# Nanobody mutations against a Burkholderia acyl-CoA thioesterase

The target is an acyl-CoA thioesterase from Burkholderia.

Target sequence: MTKRYFTQQIVVRYSDIDYMGHVSNAVYYQYLQDAYVKFMYGLLEAPFSERISQITVKTVCEYVDQVRLGEVLNLRASVVRFGTRSFDIEYLLARRDNDEHLVARGLSTHVTFDYGNNVSIPLPDDLKAGVLAYQGSL

Starting nanobody, numbered sequentially along the chain: QVQLQESGGGLVQPGGSLRLSCAASGFTFSESMMSWVRQAPGEGREWVSSIGGTDGTTYYADSVKGRFTIARDNVKNTLYLLMDSLKSDDTAVYYCARAPDDSPRISWGQGTQVTVSS

Structure prediction before any mutation:
Amino acid sequence: MTKRYFTQQIVVRYSDIDYMGHVSNAVYYQYLQDAYVKFMYGLLEAPFSERISQITVKTVCEYVDQVRLGEVLNLRASVVRFGTRSFDIEYLLARRDNDEHLVARGLSTHVTFDYGNNVSIPLPDDLKAGVLAYQGSL
Amino acid sequence: QVQLQESGGGLVQPGGSLRLSCAASGFTFSESMMSWVRQAPGEGREWVSSIGGTDGTTYYADSVKGRFTIARDNVKNTLYLLMDSLKSDDTAVYYCARAPDDSPRISWGQGTQVTVSS
Repeated sequence: MTKRYFTQQIVVRYSDIDYMGHVSNAVYYQYLQDAYVKFMYGLLEAPFSERISQITVKTVCEYVDQVRLGEVLNLRASVVRFGTRSFDIEYLLARRDNDEHLVARGLSTHVTFDYGNNVSIPLPDDLKAGVLAYQGSL
Repeated sequence: QVQLQESGGGLVQPGGSLRLSCAASGFTFSESMMSWVRQAPGEGREWVSSIGGTDGTTYYADSVKGRFTIARDNVKNTLYLLMDSLKSDDTAVYYCARAPDDSPRISWGQGTQVTVSS
């Protein structure tokens, strides 16, 4: 068995569509951000009233296929890299009925961060343990 | 209601062996990814091992590879950790953990103490 993913279903909305008739490239970053927040706040059991000790420093999205109004996407997210003070999340977006047909692929890099002292911190052991207990592997 | 109860911890000499058990109820055990995570005094939690539900694929931290074996008994709904060649660095409270299918929230047991004394 491969690793376990954090999953979401995305129903494309009228407001997601740009003049060209497809989901706007900028909207994909909103999909990725929503997934990141739900994955991390859930994993860390943090209330949304608190900042988690992480800051996003990079998000990249590769657009593979166009998506139209009325389509439903399945998003799969997983941590794919642990760094000394950072980690990466990969996002795979596919049409609901075919997880092997990607419409987009994302990658985000997050630094573990102490907002009180405004400095990066070593990747917490609890975060690594929770990620691996959730998904089994990188 | 998910329940995870660890047992089998104790005091052991370096080089010794120990088997931990985790009795599970309140979810479909055979389909769940199950893990062992440990916490030494004054430290954060350290992931030890995981075993997949459907295919039984096993994963190990580098620090325990070749010494620890994770196993599951889907009839008894019990997770095991077989620990060999124990070192003082293995001293920790060992937790059983379950990853639910529909949420990133991990269910944790109460833990069992393993002490390796020289």

All structures and binding outcomes described here come from computation, and none from experiment.

## Ala99 to Arg

In the binder's CDR3, Ala99 rests against target Tyr134 and makes a backbone hydrogen bond to target Arg4. Mutating it to Arg is predicted to impair binding severely, so the starting design remains the running best. The variant cannot be placed reliably on the target, perhaps because a long, charged side chain does not fit where a methyl group sat.

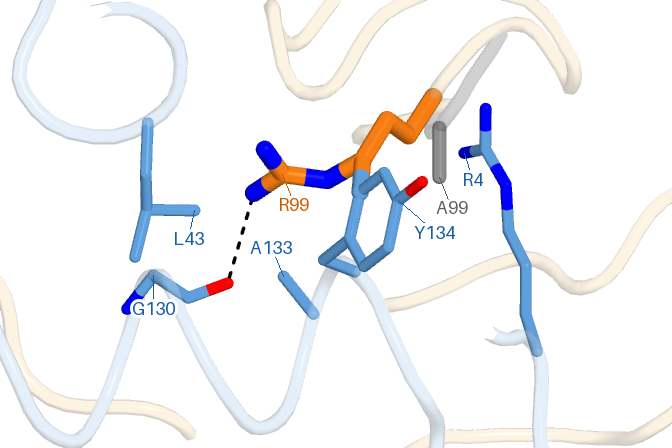
Ala99 to Arg near target Arg4 and Tyr134, with the old side chain in gray, the new one in orange and target residues in blue. Only one of the repeated predictions is pictured each time, with dashes for its possible hydrogen bonds; the description keeps to bonds found in a majority of the models.

## Met33 to Leu

This variant puts Leu in place of CDR1 Met33, which lies against target Gln135 and Gly136. It comes out ahead in the prediction and becomes the running best. Leu33 only grazes the target from Ala133 to Gly136, so contacts alone do not explain the gain. A less flexible hydrophobic side chain may suit the space better.

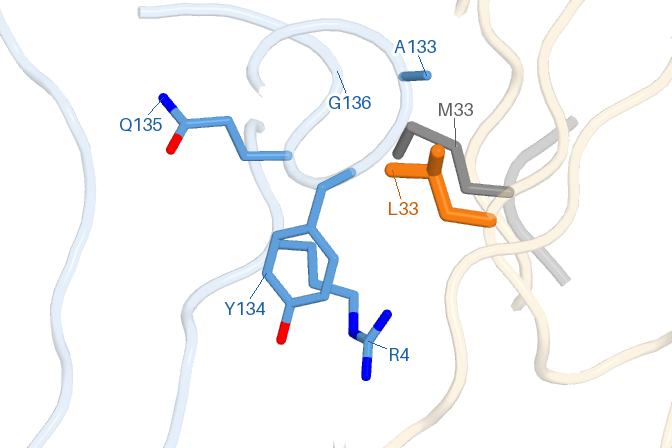
Met33 to Leu, with target Arg4 and Ala133 through Gly136.

## Ser35 to Glu

Ser35 of CDR1 touches target Ala133 and hydrogen bonds to its backbone. Changing it to Glu brings a large predicted loss, and Ser stays. No dependable binding arrangement emerges. Glu is probably too long to sit so near the target's backbone, and its charge would be costly to bury.

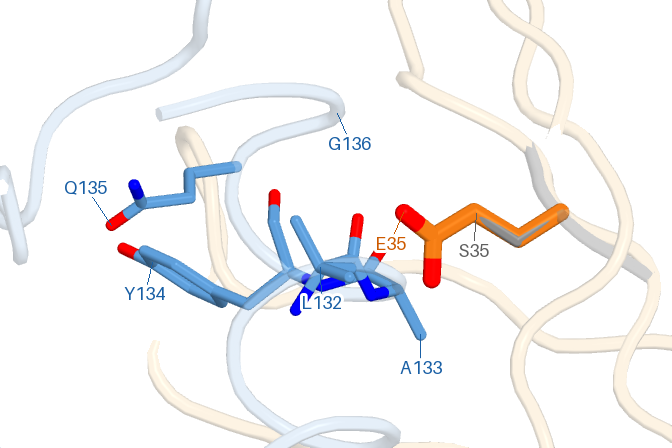
Ser35 to Glu, laid onto the earlier design's pose beside target Leu132 through Gly136.

## Ser35 to Phe and Arg105 to Leu

Binder Ser35, bonded to the backbone of target Ala133, becomes Phe, while CDR3 Arg105, which brushes target Gly42 and Glu45, becomes Leu. The pair falls far behind the running best in the prediction and is dropped. The binder's position on the target becomes uncertain. Crowding by the Phe ring is plausible, though the two effects cannot be separated.

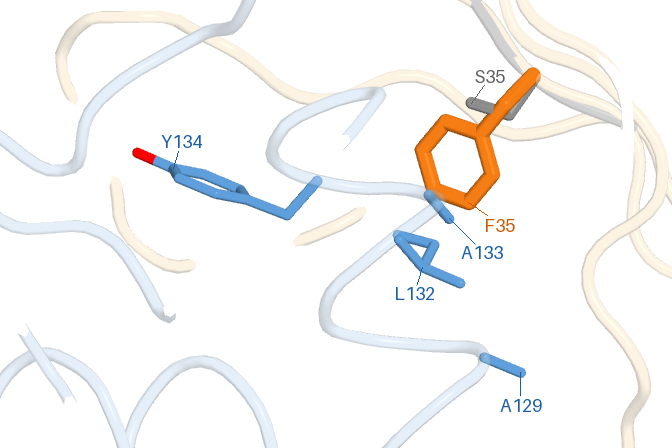
Ser35 to Phe, laid onto the earlier design's pose near target Ala129, Leu132, Ala133 and Tyr134.

## Pro104 to Val

Pro104 of CDR3 sits in a hydrophobic patch formed by target Phe6, Phe39, Gly42, Leu43 and Tyr134. Val here is predicted to impair binding and is not kept.

Val reaches the same residues, but polar contacts shift. Binder Asp101 loses its backbone hydrogen bond to target Arg4 as binder Ser103 gains one. Binder Asp55 loses its bond to target Met1, and binder Arg105 forms a salt bridge with target Glu45. Proline's ring may therefore help set the loop's shape.

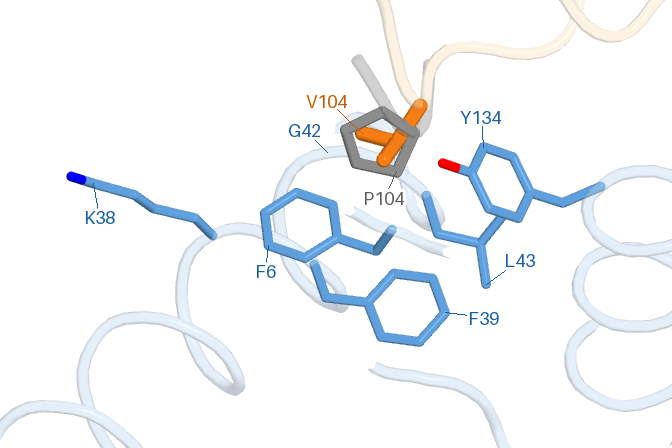
Pro104 to Val among target Phe6, Phe39, Gly42, Leu43 and Tyr134.

## Leu33 to Thr

Thr replaces binder Leu33, which lightly contacts target Ala133 through Gly136. The predicted loss is large, and the running best keeps Leu. Thr33 no longer reaches target Tyr134 or Gln135, and a new salt bridge from binder Arg105 to target Glu45 does not compensate. Since Met and Leu both fare better, the position seems to need hydrophobic bulk.

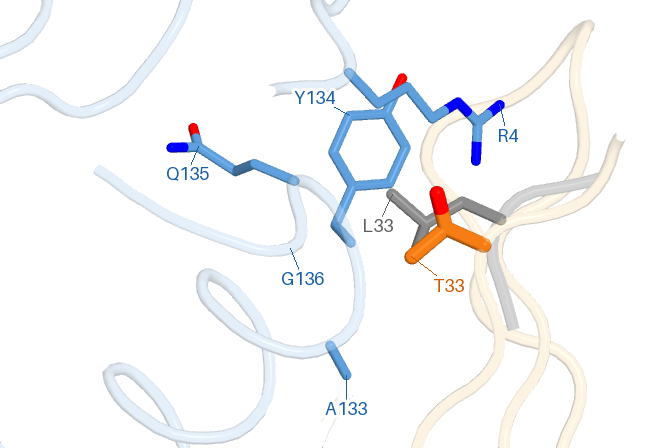
Leu33 to Thr, with target Arg4 and Ala133 through Gly136.

## Pro104 to Phe

Binder Pro104, in the hydrophobic patch around target Phe39 and Tyr134, is mutated to Phe. This variant comes out far behind in the prediction, so Pro remains. The modelled complex is too uncertain for its contacts to be read. An aromatic ring matches the patch's chemistry, but it is probably too large and leaves the backbone less restrained.

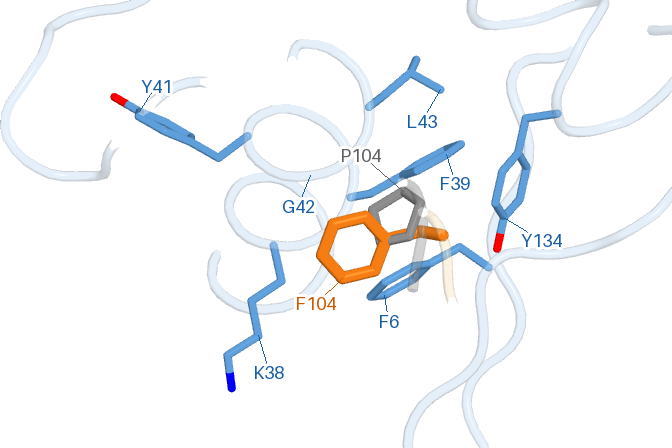
Pro104 to Phe, with target Phe6, Phe39, Tyr41, Leu43 and Tyr134.

## Gly52 to Ser and Ile106 to Leu

CDR2 Gly52, which has no lasting target contact, becomes Ser. CDR3 Ile106, which lies against target Leu43, Gly130, Ala133 and Tyr134, becomes Leu. Together they are predicted to improve binding, and both enter the running best.

Ser52 just reaches target Thr2 and Leu106 keeps the partners Ile had, while binder Asp55 loses its hydrogen bond and close contact with target Met1. Ser may steady CDR2, or Leu may fit the target's helices better, but neither mutation can be credited alone.

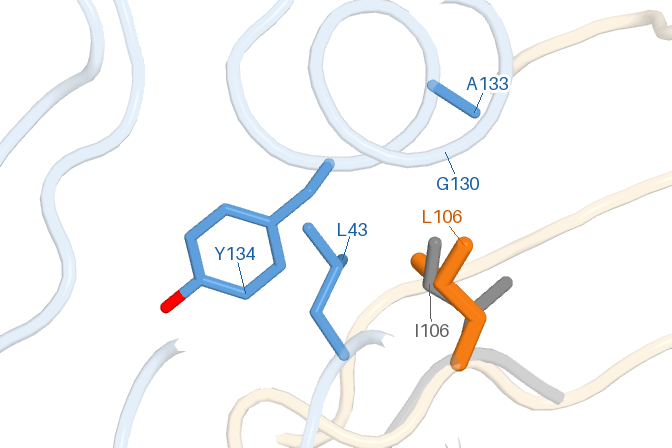
Ile106 to Leu beside target Leu43, Gly130, Ala133 and Tyr134.

## Leu106 to Met

Binder Leu106, in contact with target Leu43, Gly130, Ala133 and Tyr134, is exchanged for Met. The result is a predicted loss, and Leu is retained. Met106 holds on to target Ala133 and Tyr134 only, suggesting that a branched side chain covers this surface better than a slender, flexible one.

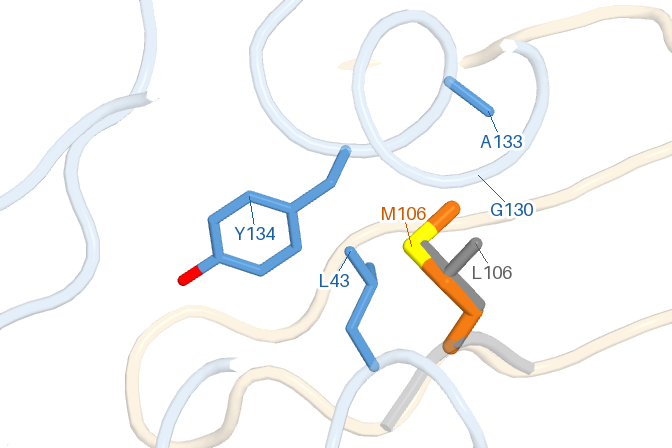
Leu106 to Met beside target Leu43, Gly130, Ala133 and Tyr134.

## Tyr59 to His

Tyr59 in CDR2 leans on target Gly136 and Ser137, near the target's C terminus. Mutating it to His yields a predicted gain and a new running best. His59 preserves both contacts and adds target Met1. The smaller ring may settle more easily where the target's two ends meet.

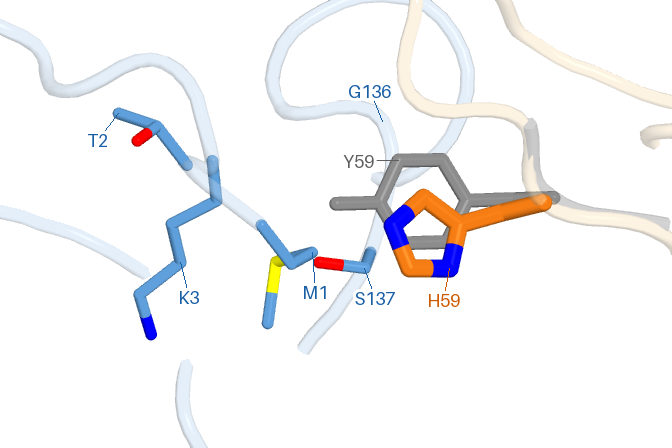
Tyr59 to His, with target Met1, Thr2, Lys3, Gly136 and Ser137.

## Pro104 to Met

Met takes the place of binder Pro104 against target Phe6, Phe39, Gly42, Leu43 and Tyr134. The prediction puts this variant behind the running best, which is unchanged.

Met covers the same patch, and binder Ser103 gains a backbone hydrogen bond to target Arg4. However, binder Ser35 loses its bond to target Ala133, and framework residues Arg45 and Trp47 lose close contact with target Asp126 and Ala133, respectively. The longer side chain may nudge the binder away from that helix.

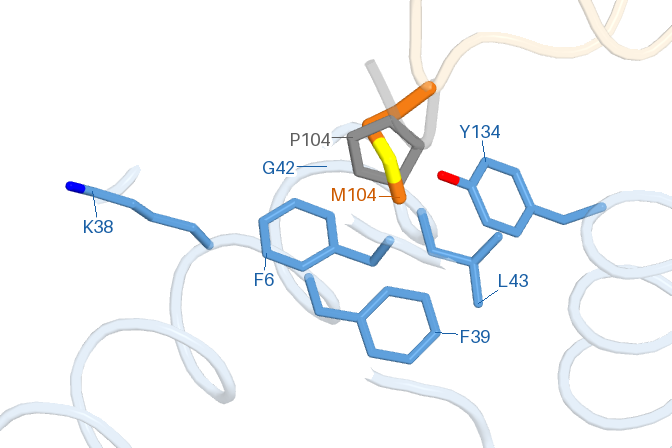
Pro104 to Met among target Phe6, Phe39, Gly42, Leu43 and Tyr134.

## Pro100 to Gln and Asp101 to Glu

CDR3 Pro100 and Asp101 both make backbone hydrogen bonds to target Arg4, and Asp101 also forms a salt bridge with it. Changing them to Gln and Glu leaves predicted binding about the same, and neither is adopted. Both backbone bonds survive, while the salt bridge disappears. Binder Arg105 gains contact with target Gly42, and binder Pro104 loses target Leu43. The backbone seems to matter more here than the side chains.

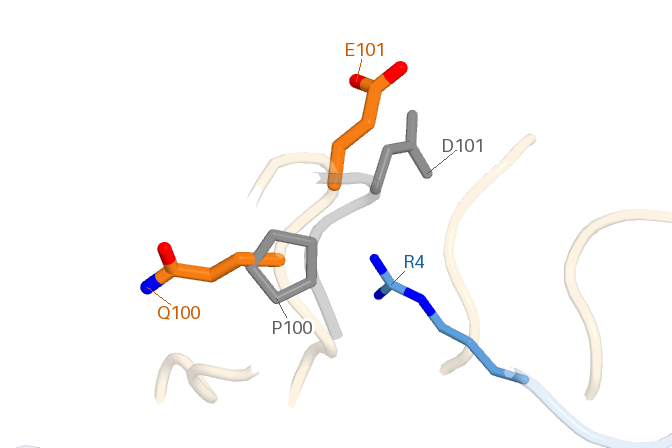
Pro100 to Gln and Asp101 to Glu, with target Arg4.

## Pro104 to Val on the updated design

Val again replaces binder Pro104 in the target's hydrophobic patch, now in a design carrying Ser52, His59 and Leu106. It is once more predicted to impair binding and is set aside. Val touches the same residues as Pro, and binder Ser103 again gains a backbone hydrogen bond to target Arg4. That recurring shift supports the idea that the loop rearranges without proline.

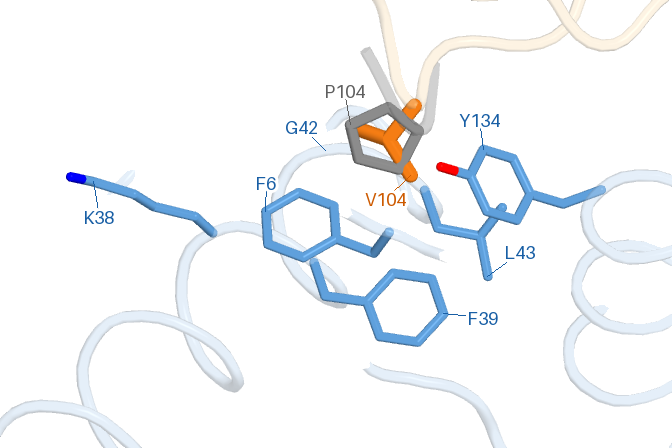
Pro104 to Val, with target Phe6, Lys38, Phe39, Gly42, Leu43 and Tyr134.

## Ser50 to Gln

CDR2 Ser50, which sits against target Gly136, is mutated to Gln. A large predicted loss follows, so Ser stays. Gln50 adds hydrogen bonds to the backbone of target Leu132 and Gly136. Meanwhile, target Ala133 loses its bond from binder Ser35 and its contact with binder Trp47, and binder His59 parts from target Ser137. The longer side chain probably wedges the surfaces apart, costing more than its new bonds return.

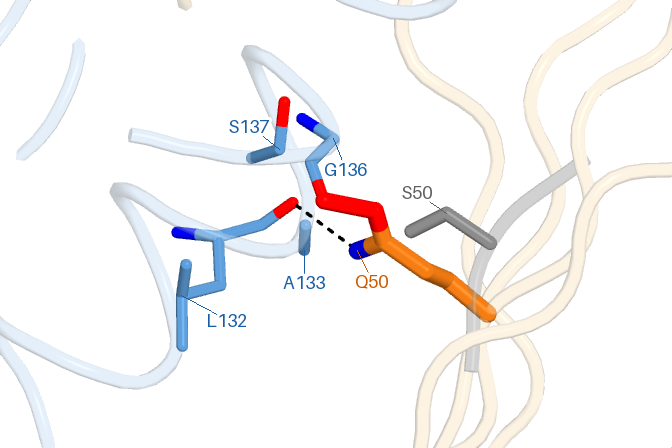
Ser50 to Gln near target Leu132, Ala133, Gly136 and Ser137.

## Ser103 to Gly

Ser103 of CDR3 makes only glancing contact with target Tyr134. With Gly there, the variant comes out about level in the prediction, and the running best stands. Gly103 skims target Arg4 and Tyr134, and binder Leu106 picks up contact with target Leu43. The Ser side chain appears to contribute little.

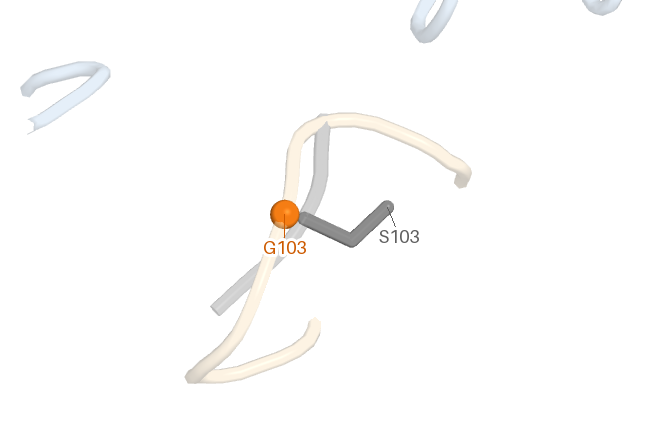
Ser103 to Gly, with no target residue near enough to be drawn.

## Ser35 to Leu and Asp55 to Tyr

Leu replaces binder Ser35, the hydrogen bond partner of target Ala133, and Tyr replaces CDR2 Asp55, which faintly touches target Met1 and Thr2. The combination is predicted to impair binding greatly and is discarded. It yields no trustworthy placement on the target. Tyr55 may share the blame, but the result resembles those of the other variants that enlarge position 35.

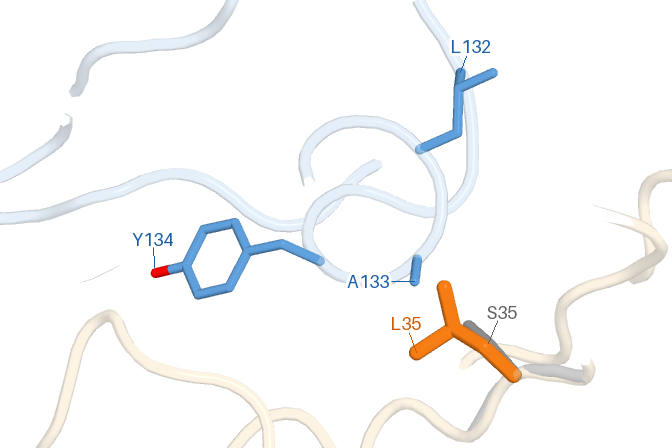
Ser35 to Leu, laid onto the earlier design's pose near target Leu132, Ala133 and Tyr134.

## Pro104 to Asp

This variant substitutes Asp for binder Pro104, amid target Phe6, Phe39, Gly42, Leu43 and Tyr134. It lands far behind the running best in the prediction and is not carried forward. No well-defined complex results, likely because the mutation puts a charge against a nonpolar surface while also removing proline's restraint on the loop.

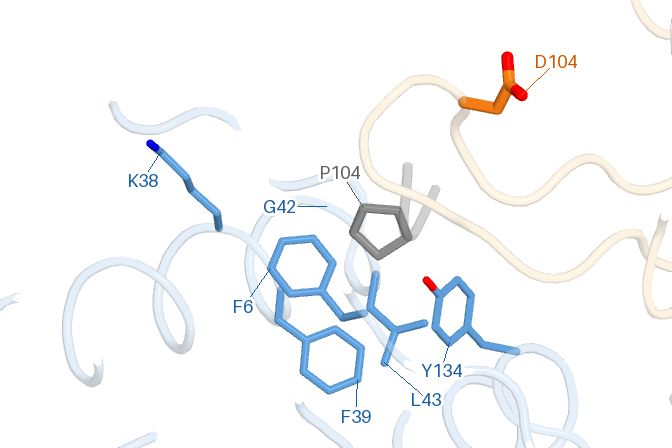
Pro104 to Asp, laid onto the earlier design's pose among target Phe6, Phe39, Gly42, Leu43 and Tyr134.

## The final design

The best design overall carries Met33 to Leu, Gly52 to Ser, Tyr59 to His and Ile106 to Leu. It comes out far ahead of the start in the prediction, and its interface is modelled with confidence.

Final sequence: QVQLQESGGGLVQPGGSLRLSCAASGFTFSESLMSWVRQAPGEGREWVSSISGTDGTTHYADSVKGRFTIARDNVKNTLYLLMDSLKSDDTAVYYCARAPDDSPRLSWGQGTQVTVSS

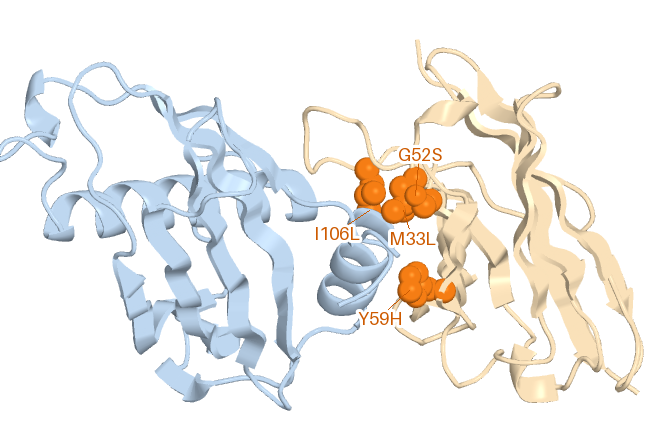
The final complex, with the target in pale blue, the binder in pale orange and side chains that differ from the start as orange spheres.

## What this target wants from a binder

The predictions favor a close fit along target Asp126 to Ser137. Small side chains suit binder positions 35 and 50, where Ser35 bonds to the backbone of target Ala133 and Ser50 meets target Gly136. Nearby, Leu is preferred to Met or Thr at binder position 33, and His to Tyr at 59. Framework Arg45 and Trp47 also contact this stretch, though neither is varied.

In CDR3, the predictions favor Pro104 in the hydrophobic patch, a branched hydrophobic residue at 106 and Ala over Arg at 99. Binder positions 99 to 101 hold target Arg4 through backbone hydrogen bonds, and the side chains at 100, 101 and 103 appear more tolerant.

The changes to avoid are added bulk at binder positions 35, 50 and 99, a short polar residue at 33, and replacement of Pro104, especially by Phe or Asp. New hydrogen bonds or salt bridges bring no predicted gain here when the surrounding fit suffers.